Mutating a nanobody against HTH_17

The target is HTH_17 from Tuwongella immobilis.

Target sequence: MAKIAELKKPDEVPKLTLRCDELARAMGISVISVRRLVKNTDIPKVRLPGSRVIIFPLAEVQEWLSRQVTKGGEANG

Starting nanobody, numbered sequentially rather than by an antibody scheme: QVQLVESGGGLVQAGGSLRLSCAASGYTGDVLAYGWFRQAPGKEREGVAAMNWLGGYTLYADSVKGRFTISRDKGKNTVYLQMDSLKPEDTATYYCAALGLDDNSGLTQHWGQGTQVTVSS

Predicted complex (target, then binder):
Amino acid sequence: MAKIAELKKPDEVPKLTLRCDELARAMGISVISVRRLVKNTDIPKVRLPGSRVIIFPLAEVQEWLSRQVTKGGEANG
Amino acid sequence: QVQLVESGGGLVQAGGSLRLSCAASGYTGDVLAYGWFRQAPGKEREGVAAMNWLGGYTLYADSVKGRFTISRDKGKNTVYLQMDSLKPEDTATYYCAALGLDDNSGLTQHWGQGTQVTVSS
């Protein structure tokens, strides 16, 4: 994997977090697609102890998506 | 079908500038992230710049930081790489990449055919 410049850590201010439907709306994809991303990838998420609720820290999701494209290190044949 | 069409490559003198463009078409959903890569003969392909669908968290290779700028056109699925202060070591084939959804795993990456950038001393 090619080396990419370091990203800043998230600030200490409160992070914007999104529920599944809010993330889907922000990304322009379906809720079903977000659920598939949760199942099949390591998309950043937080599951609160003792809760069925999953929340998504928007800043970390943005960083993760930028990094996902950099992981494609080989050209299509 | 998804296609990425690159343009803007060419021959330029050291210290010069080029702007690469990559137009994405055939998507049924939004492109979630864009990237630029390059590969010089005899070297591994390396990531040059990346951005997500909101335009935040731009990433740059250390070797191009401060000289190259990734950007996108909000109304089109088009991404750009502005390359300033070019050096001979920037000579490479440059590839555009786009990350979108697939039917099964949620993410798939598509690549352009590449455009040659040659920087002469």
């Amino acid at each position: 994997m090619a080396k990419i410049a370091e990203l800043k850590k998230p600030d200490e201010v409160p992070k914007l977090t999104l529920r599944c439907d809010e993330l889907a709306r922000a990304m322009g994809i379906s809720v079903i697609s977000v659920r598939r991303l949760v199942k099949n990838t390591d998309i950043p998420k937080v599951r609160l102890p003792g809760s069925r609720v999953i929340i998504f820290p928007l800043a970390e999701v943005q960083e993760w998506l930028s990094r996902q494209v950099t992981k494609g290190g080989e050209a299509n044949g | 079908q998804v296609q990425l069409v690159e343009s803007g490559g060419g021959l330029v003198q050291a210290g010069g500038s080029l702007r690469l463009s990559c137009a994405a078409s055939g998507y049924t959903g939004d492109v979630l992230a864009y990237g630029w890569f390059r590969q010089a003969p005899g070297k591994e392909r390396e990531g040059v710049a990346a951005m997500n669908w909101l335009g935040g968290y731009t990433l740059y290779a250390d070797s191009v930081k401060g000289r190259f700028t990734i950007s996108r056109d909000k109304g089109k699925n088009t991404v750009y790489l502005q390359m300033d202060s070019l050096k001979p070591e920037d000579t490479a084939t440059y590839y555009c990449a786009a990350l979108g959804l697939d039917d099964n795993s949620g993410l798939t990456q598509h690549w352009g055919q590449g455009t040659q950038v040659t920087v002469s001393s």

Every structure described here, and every gain, loss or lack of change, is a computational estimate rather than a measurement.

Round 1 introduces L101W and N104T into CDR3 of the starting design, the first template. Binder Leu101 rests against target Ile29, and Asn104 hydrogen bonds through its backbone to target Asn40. The pair is predicted to be neutral and is not kept. Trp101 spreads over target Ile29, Ser33, Arg36 and Leu37 and hydrogen bonds to Ser33, while Thr104 loses the Asn40 bond and only grazes Arg36. The gain and the loss may cancel.

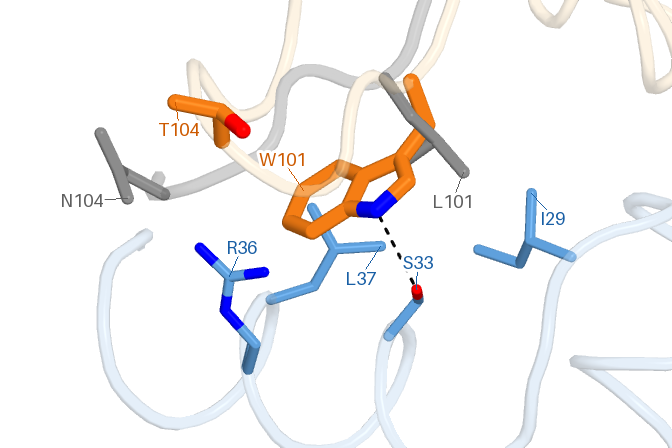
L101W and N104T beside target Ile29, Ser33, Arg36 and Leu37, with old side chains in gray, new ones in orange and target residues in blue. These views use one predicted model apiece and draw its polar contacts as dashes; the text goes by what most predictions agree on, which may be fewer bonds.

Round 2 tests L99F and L107I in CDR3. Leu99 lightly brushes target Leu65, Gln68 and Val69, and Leu107 sits against target Leu37, Thr41 and Trp64. The variant scores below the template. It has no reliable pose, so its contacts are unknown, but a bulkier ring or a shifted branch point may fit these target helices poorly.

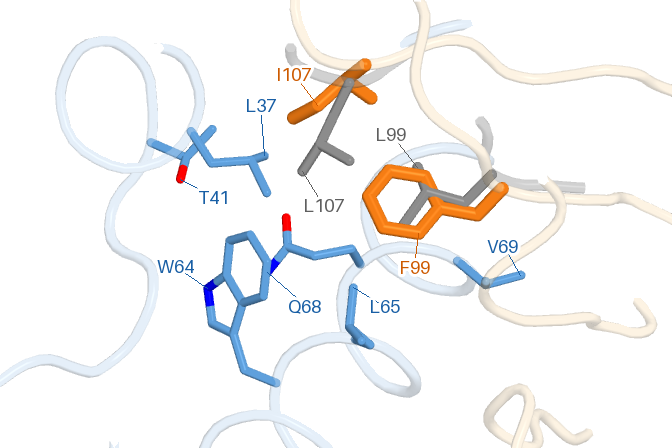
L107I and L99F with target Leu37, Thr41, Trp64, Leu65, Gln68 and Val69.

Round 3 combines A33G in CDR1 with L59W in CDR2. Ala33 contacts target Leu65 and Val69, and Leu59 contacts target Ser66 and Arg67. The combination is computed to be unfavorable, and the binder's placement becomes uncertain. Either the lost methyl group or the added indole could be responsible.

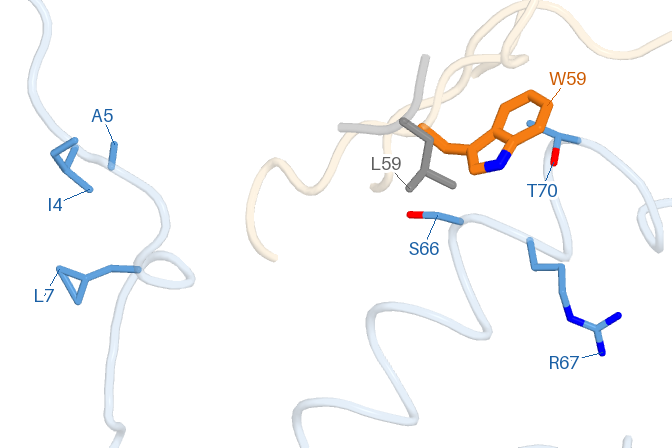
L59W near target Ser66, Arg67 and Thr70.

Round 4 makes Y34W in CDR1 and N52S in CDR2. Tyr34 just reaches target Val69. Asn52 hydrogen bonds to the side chain and backbone of target Gln62, and through its own backbone to target Ser66. The variant scores above the template and replaces it. Trp34 remains marginal, and Ser52 keeps these bonds except the one to the Gln62 backbone. Binder Phe37 and Ala50 now meet target Val69, and the backbone of binder Gly56 bonds to Gln62, though other contacts lapse, including the bond from binder Asp103 to target Arg36. The benefit may come from this resettling, and neither mutation can be credited alone.

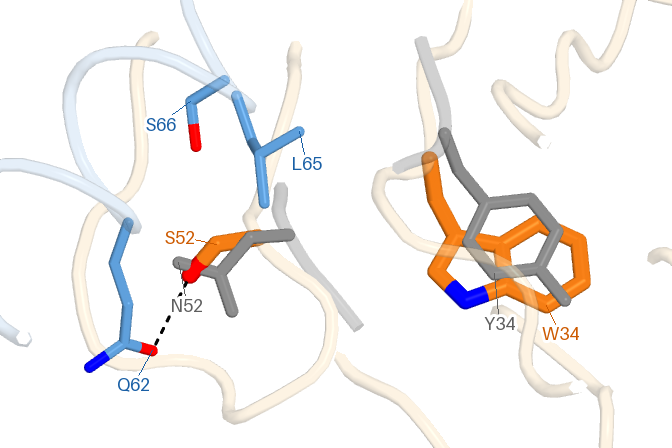
N52S and Y34W with target Gln62, Leu65 and Ser66.

Round 5 applies S52H and L54N in CDR2. Ser52 bonds to target Gln62 and Ser66, while Leu54 lies against target Leu58 and Gln62. The pair is predicted to be strongly beneficial and is carried into the template. The pose shifts: His52 bonds to the Gln62 backbone and to Ser66 while pressing on target Leu65, and Asn54 meets target Gly28. In CDR1, Asp30 now touches target Ile29 and hydrogen bonds to target Ser30, although some contacts go, such as the bond from binder Trp53 to target Ala26. A histidine ring offers both packing surface and polar atoms, which may suit this helix face, and the new CDR1 anchor probably helps too.

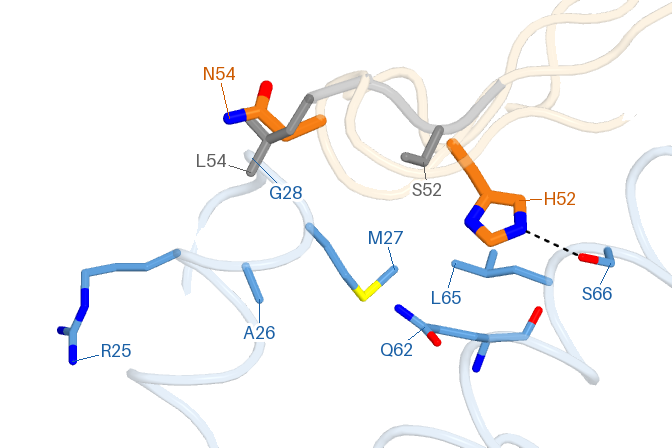
S52H and L54N near target Gly28, Gln62, Leu65 and Ser66, with the old binder overlaid on the new pose.

Round 6 tries L101V and G106N in CDR3. Leu101 now lies along target Ser33, Arg36 and Leu37, and Gly106 skims target Asn40 and Thr41. This variant scores far below the template. Val101 no longer reaches Ser33, Asn106 finds no stable partner, and the salt bridge that binder Asp103 makes with Arg36 in the template is lost. The shorter side chain or the loss of a flexible glycine may reshape the loop and separate the charges.

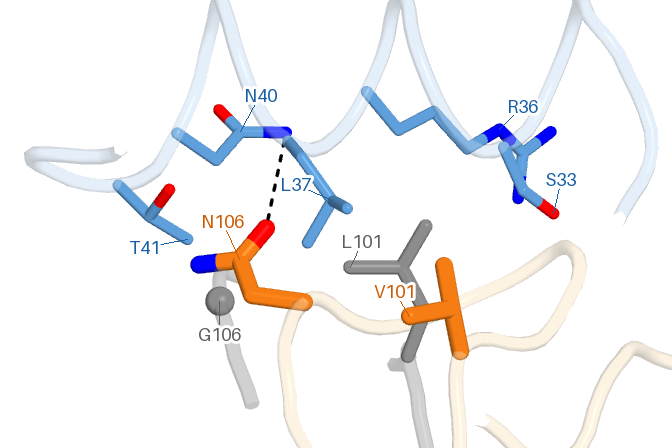
L101V and G106N with target Ser33, Arg36, Leu37, Asn40 and Thr41.

Round 7 pairs G56W with L107E. Gly56 in CDR2 has no persistent target contact in this template, whereas Leu107 nestles among target Leu37, Thr41, Trp64 and Gln68. The result is computed to be strongly unfavorable, and no dependable complex emerges. Burying a carboxylate in that largely nonpolar site is a plausible cause, though the tryptophan could also distort CDR2.

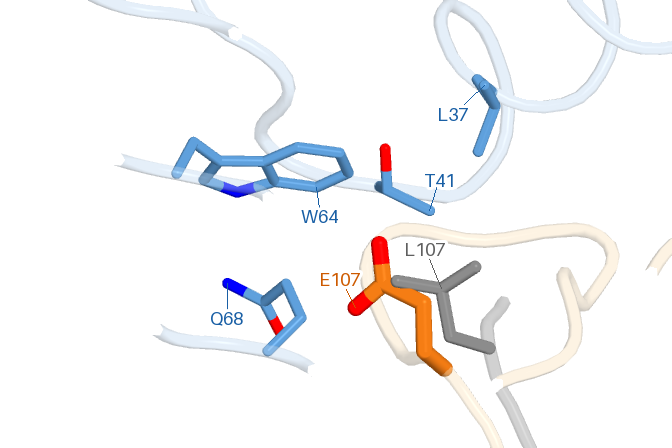
L107E among target Leu37, Thr41, Trp64 and Gln68, with the variant overlaid on the template's pose.

Round 8 brings G56A, L59P and Q109I. Gly56 has no regular partner, Leu59 touches target Ser66, and Gln109 in CDR3 hydrogen bonds to the backbone of target Val69. Together they are predicted to be highly deleterious. The binding mode is unresolved. Proline may disturb the strand leaving CDR2, and an isoleucine side chain cannot hydrogen bond, but these effects cannot be separated.

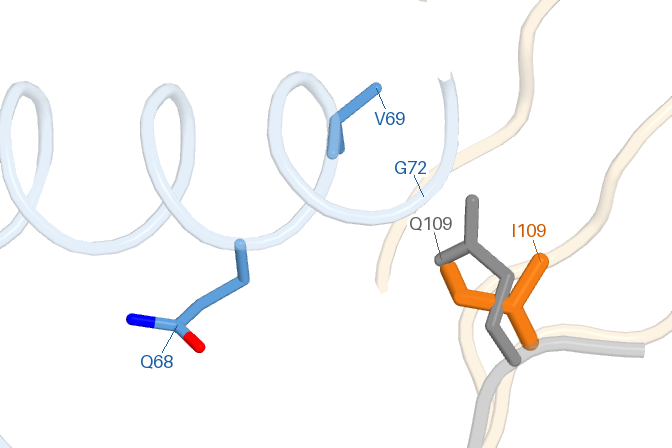
Q109I beside target Gln68, Val69 and Gly72.

Round 9 tests D30S, W53T and G100T. Asp30 touches target Ile29 and hydrogen bonds to target Ser30 and Ser33. Trp53 in CDR2 fills a broad site formed by target Leu23, Ala26, Met27, Leu58, Val61, Gln62 and Leu65, while Gly100 in CDR3 makes no lasting contact. The variant scores far below the template and cannot be placed with any certainty. Threonine probably leaves much of that hydrophobic site uncovered, and serine lacks the reach and charge of aspartate.

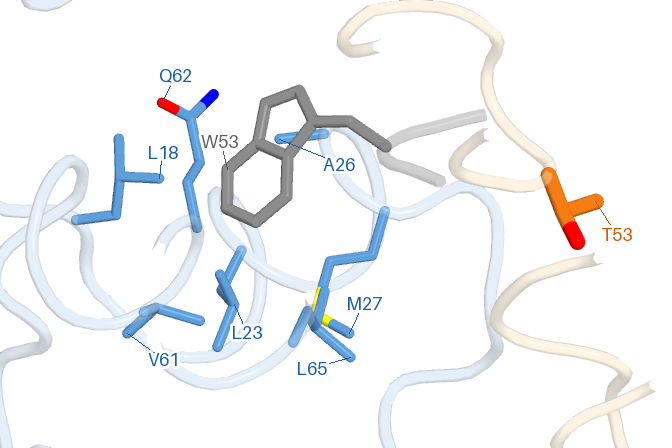
W53T with target Leu23, Ala26, Met27, Val61, Gln62 and Leu65, overlaid on the template's pose.

Round 10 again uses D30S and W53T, now with L101F. Asp30 and Trp53 have the partners just described, and Leu101 contacts target Ser33, Arg36 and Leu37. This set is computed to be strongly unfavorable, with no trustworthy pose. The repeat casts suspicion on the shared mutations without distinguishing between them.

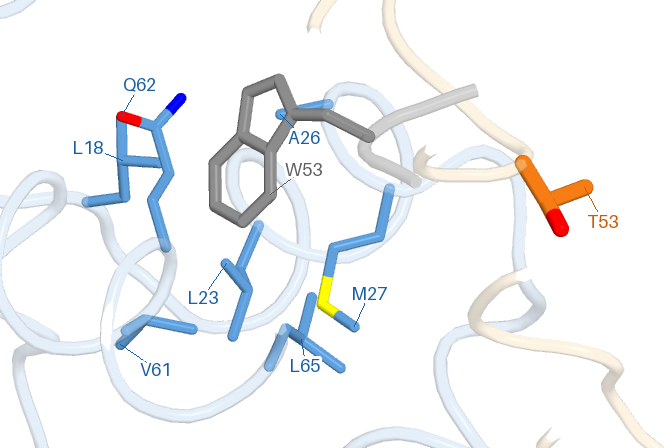
W53T, overlaid on the template's pose, facing target Leu18, Leu23, Ala26, Met27 and Leu65.

Round 11 exchanges three leucines through L32I, L59F and L99I. Leu32 in CDR1 lies against target Met27, Leu37 and Leu65, Leu59 against target Ser66, and Leu99 against target Gln68. The exchange is predicted to be highly deleterious, and the pose is left undetermined. All three positions stay hydrophobic, so shape probably matters at one or more of them.

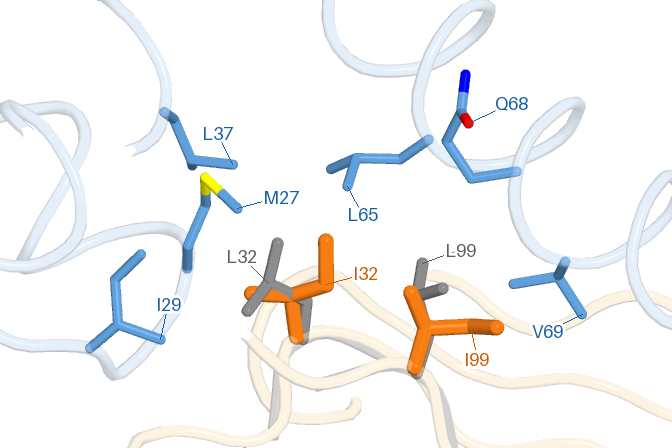
L32I and L99I with target Met27, Leu37, Leu65 and Gln68.

Round 12 makes D30W and H52M. Asp30 hydrogen bonds to target Ser30 and Ser33, and His52 to target Gln62 and Ser66. The design scores far below the template. No clear arrangement is found, but neither replacement is suited to reproducing those bonds, so both polar anchors are probably lost.

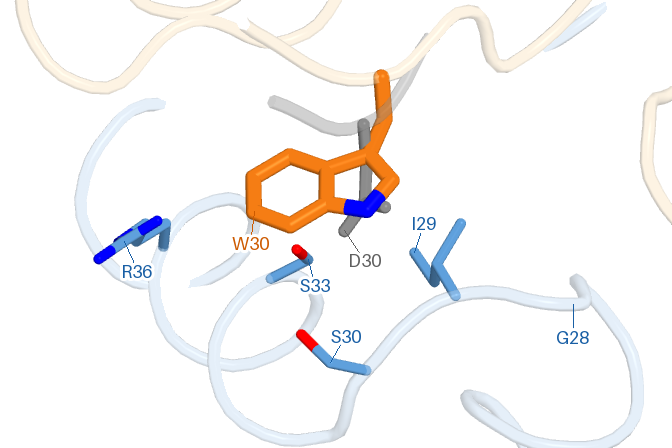
D30W near target Ile29, Ser30, Ser33 and Arg36.

Round 13 combines L32K, W53T and L101F. Leu32 and Trp53 share target Met27 and Leu65, while Leu32 and Leu101 share target Leu37. The combination is computed to be very unfavorable and yields no credible pose. A charge at position 32 alongside a small polar residue at 53 would likely match this hydrophobic surface badly.

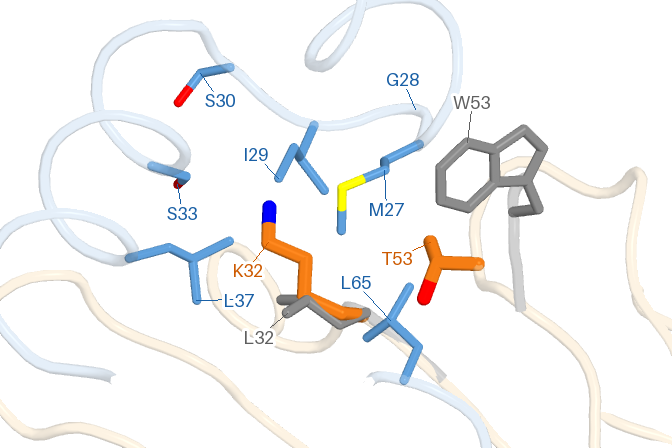
W53T and L32K with target Met27, Ile29, Leu37 and Leu65, overlaid on the template's pose.

Round 14 applies D30E and L32S in CDR1. Asp30 bonds to target Ser30 and Ser33, and Leu32 covers target Met27, Leu37 and Leu65. These mutations are predicted to be strongly deleterious. The complex is too uncertain to inspect. Glutamate keeps the charge but may overshoot the target's serines, and Ser32 offers little nonpolar surface.

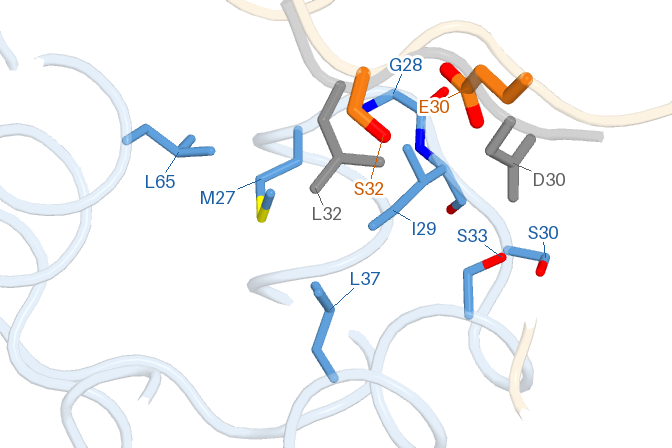
D30E and L32S with target Met27, Ser30, Ser33, Leu37 and Leu65, overlaid on the template's pose.

Round 15 tries W53M, T108I and Q109M. Trp53 occupies its broad site around target Met27 and Leu65, Thr108 in CDR3 has no regular partner, and Gln109 bonds to the backbone of target Val69. The set is computed to be favorable, and the variant becomes the template. Met53 retains only target Ala26, Met27 and Gln62, and Ile108 still makes no lasting contact. Met109 trades the hydrogen bond for packing against target Val69 and Gly72. Binder Leu32 moves from target Met27 and Leu65 to Ile29, and binder Leu107 leaves target Leu37. The contacts do not readily explain the gain, though flexible methionines may fit with less strain.

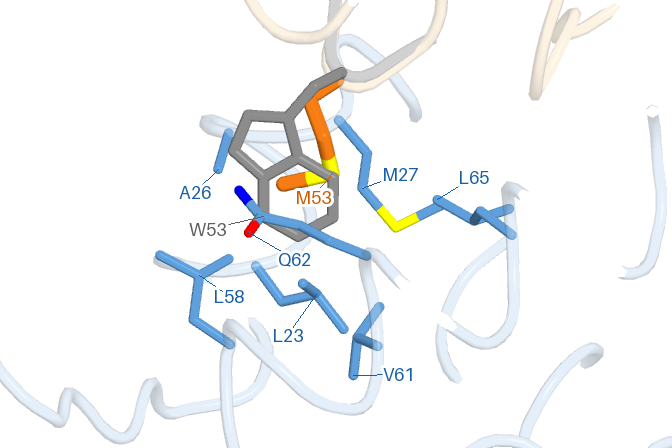
W53M with target Leu23, Ala26, Met27, Leu58, Val61, Gln62 and Leu65.

Round 16 introduces L99P and D103L in CDR3. Leu99 has only glancing contact with target Leu65, Gln68 and Val69, and Asp103 forms the salt bridge with target Arg36. The variant scores far below the template and lacks a well-defined pose. Leucine cannot pair with the arginine's charge, and proline may bend the base of the loop.

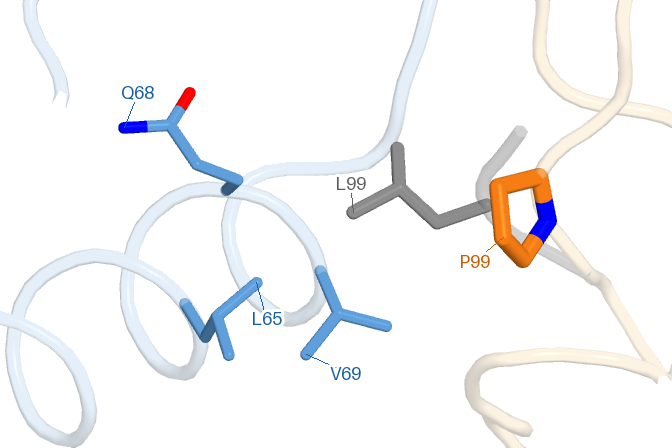
L99P near target Leu65, Gln68 and Val69, overlaid on the template's pose.

Round 17 tests D30W, A50P and I108W. Asp30 engages target Ile29, Ser30 and Ser33, Ala50 in CDR2 grazes target Val69, and Ile108 has no consistent partner. The effect is predicted to be highly deleterious, with no reliable placement. As in round 12, tryptophan probably removes the CDR1 hydrogen bonds, although the other mutations may contribute.

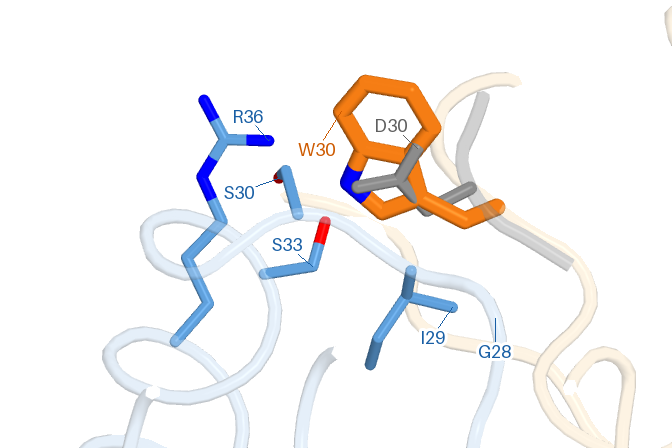
D30W beside target Gly28, Ile29, Ser30 and Ser33.

Round 18 makes M53T and M109N. Met53 lies against target Ala26, Met27 and Gln62, and Met109 against target Val69 and Gly72. The pair is computed to be strongly unfavorable. Thr53 only brushes target Met27 and Gly28, and Asn109 scarcely reaches target Gln68 and Gly72. Binder Leu32 and Ala33 regain target Leu65, and binder Asn54 bonds to the Ala26 backbone, apparently without compensating. The shorter, polar side chains seem unable to replace the methionines' packing.

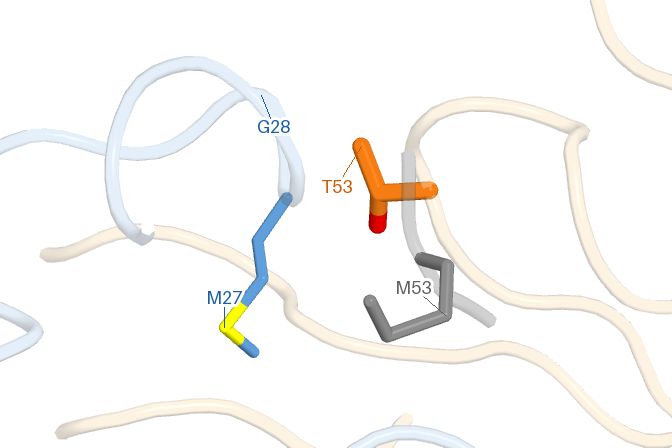
M53T near target Met27 and Gly28, with the old binder overlaid on the new pose.

The best design is the template from round 15, which differs from the start by Y34W, N52H, W53M, L54N, T108I and Q109M. It scores far above the starting nanobody, and its interface is predicted with confidence.

Final sequence: QVQLVESGGGLVQAGGSLRLSCAASGYTGDVLAWGWFRQAPGKEREGVAAMHMNGGYTLYADSVKGRFTISRDKGKNTVYLQMDSLKPEDTATYYCAALGLDDNSGLIMHWGQGTQVTVSS

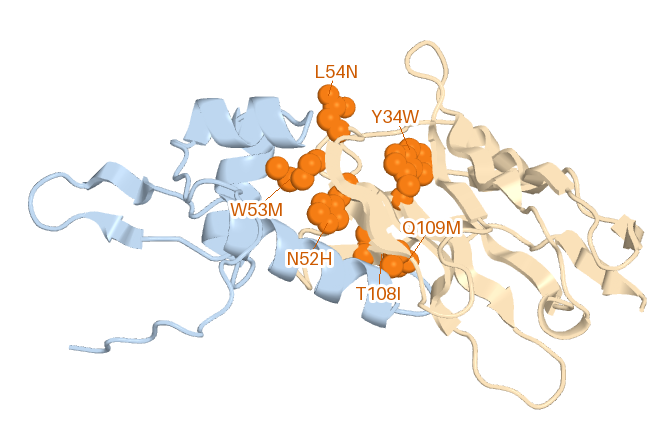
The whole final complex, with the target in pale blue, the binder in pale orange and side chains that differ from the start as orange spheres.

The predictions favor a binder that covers this target's nonpolar helix faces and adds a few well-placed polar anchors. Those anchors are a short carboxylate, Asp30, against target Ser30 and Ser33; a hydrogen-bonding ring, His52, against target Gln62, Leu65 and Ser66; and a negative charge, Asp103, opposite target Arg36. For packing, they favor leucine at binder position 32 against target Ile29 and Leu37, at 101 along target Ser33, Arg36 and Leu37, at 107 against target Thr41, Trp64 and Gln68, and at 59 beside target Ser66. Long, flexible nonpolar side chains suit binder position 53, over target Ala26 and Met27, and position 109, over target Val69 and Gly72.

The predictions disfavor designs that replace either aspartate anchor or carry threonine at binder position 53, charged or small polar residues at 32, glutamate at 107, or proline at 50, 59 or 99. Even variants with leucine changed to isoleucine or valine fare poorly. Because every mutation is tested alongside others, these single-position preferences remain inferences.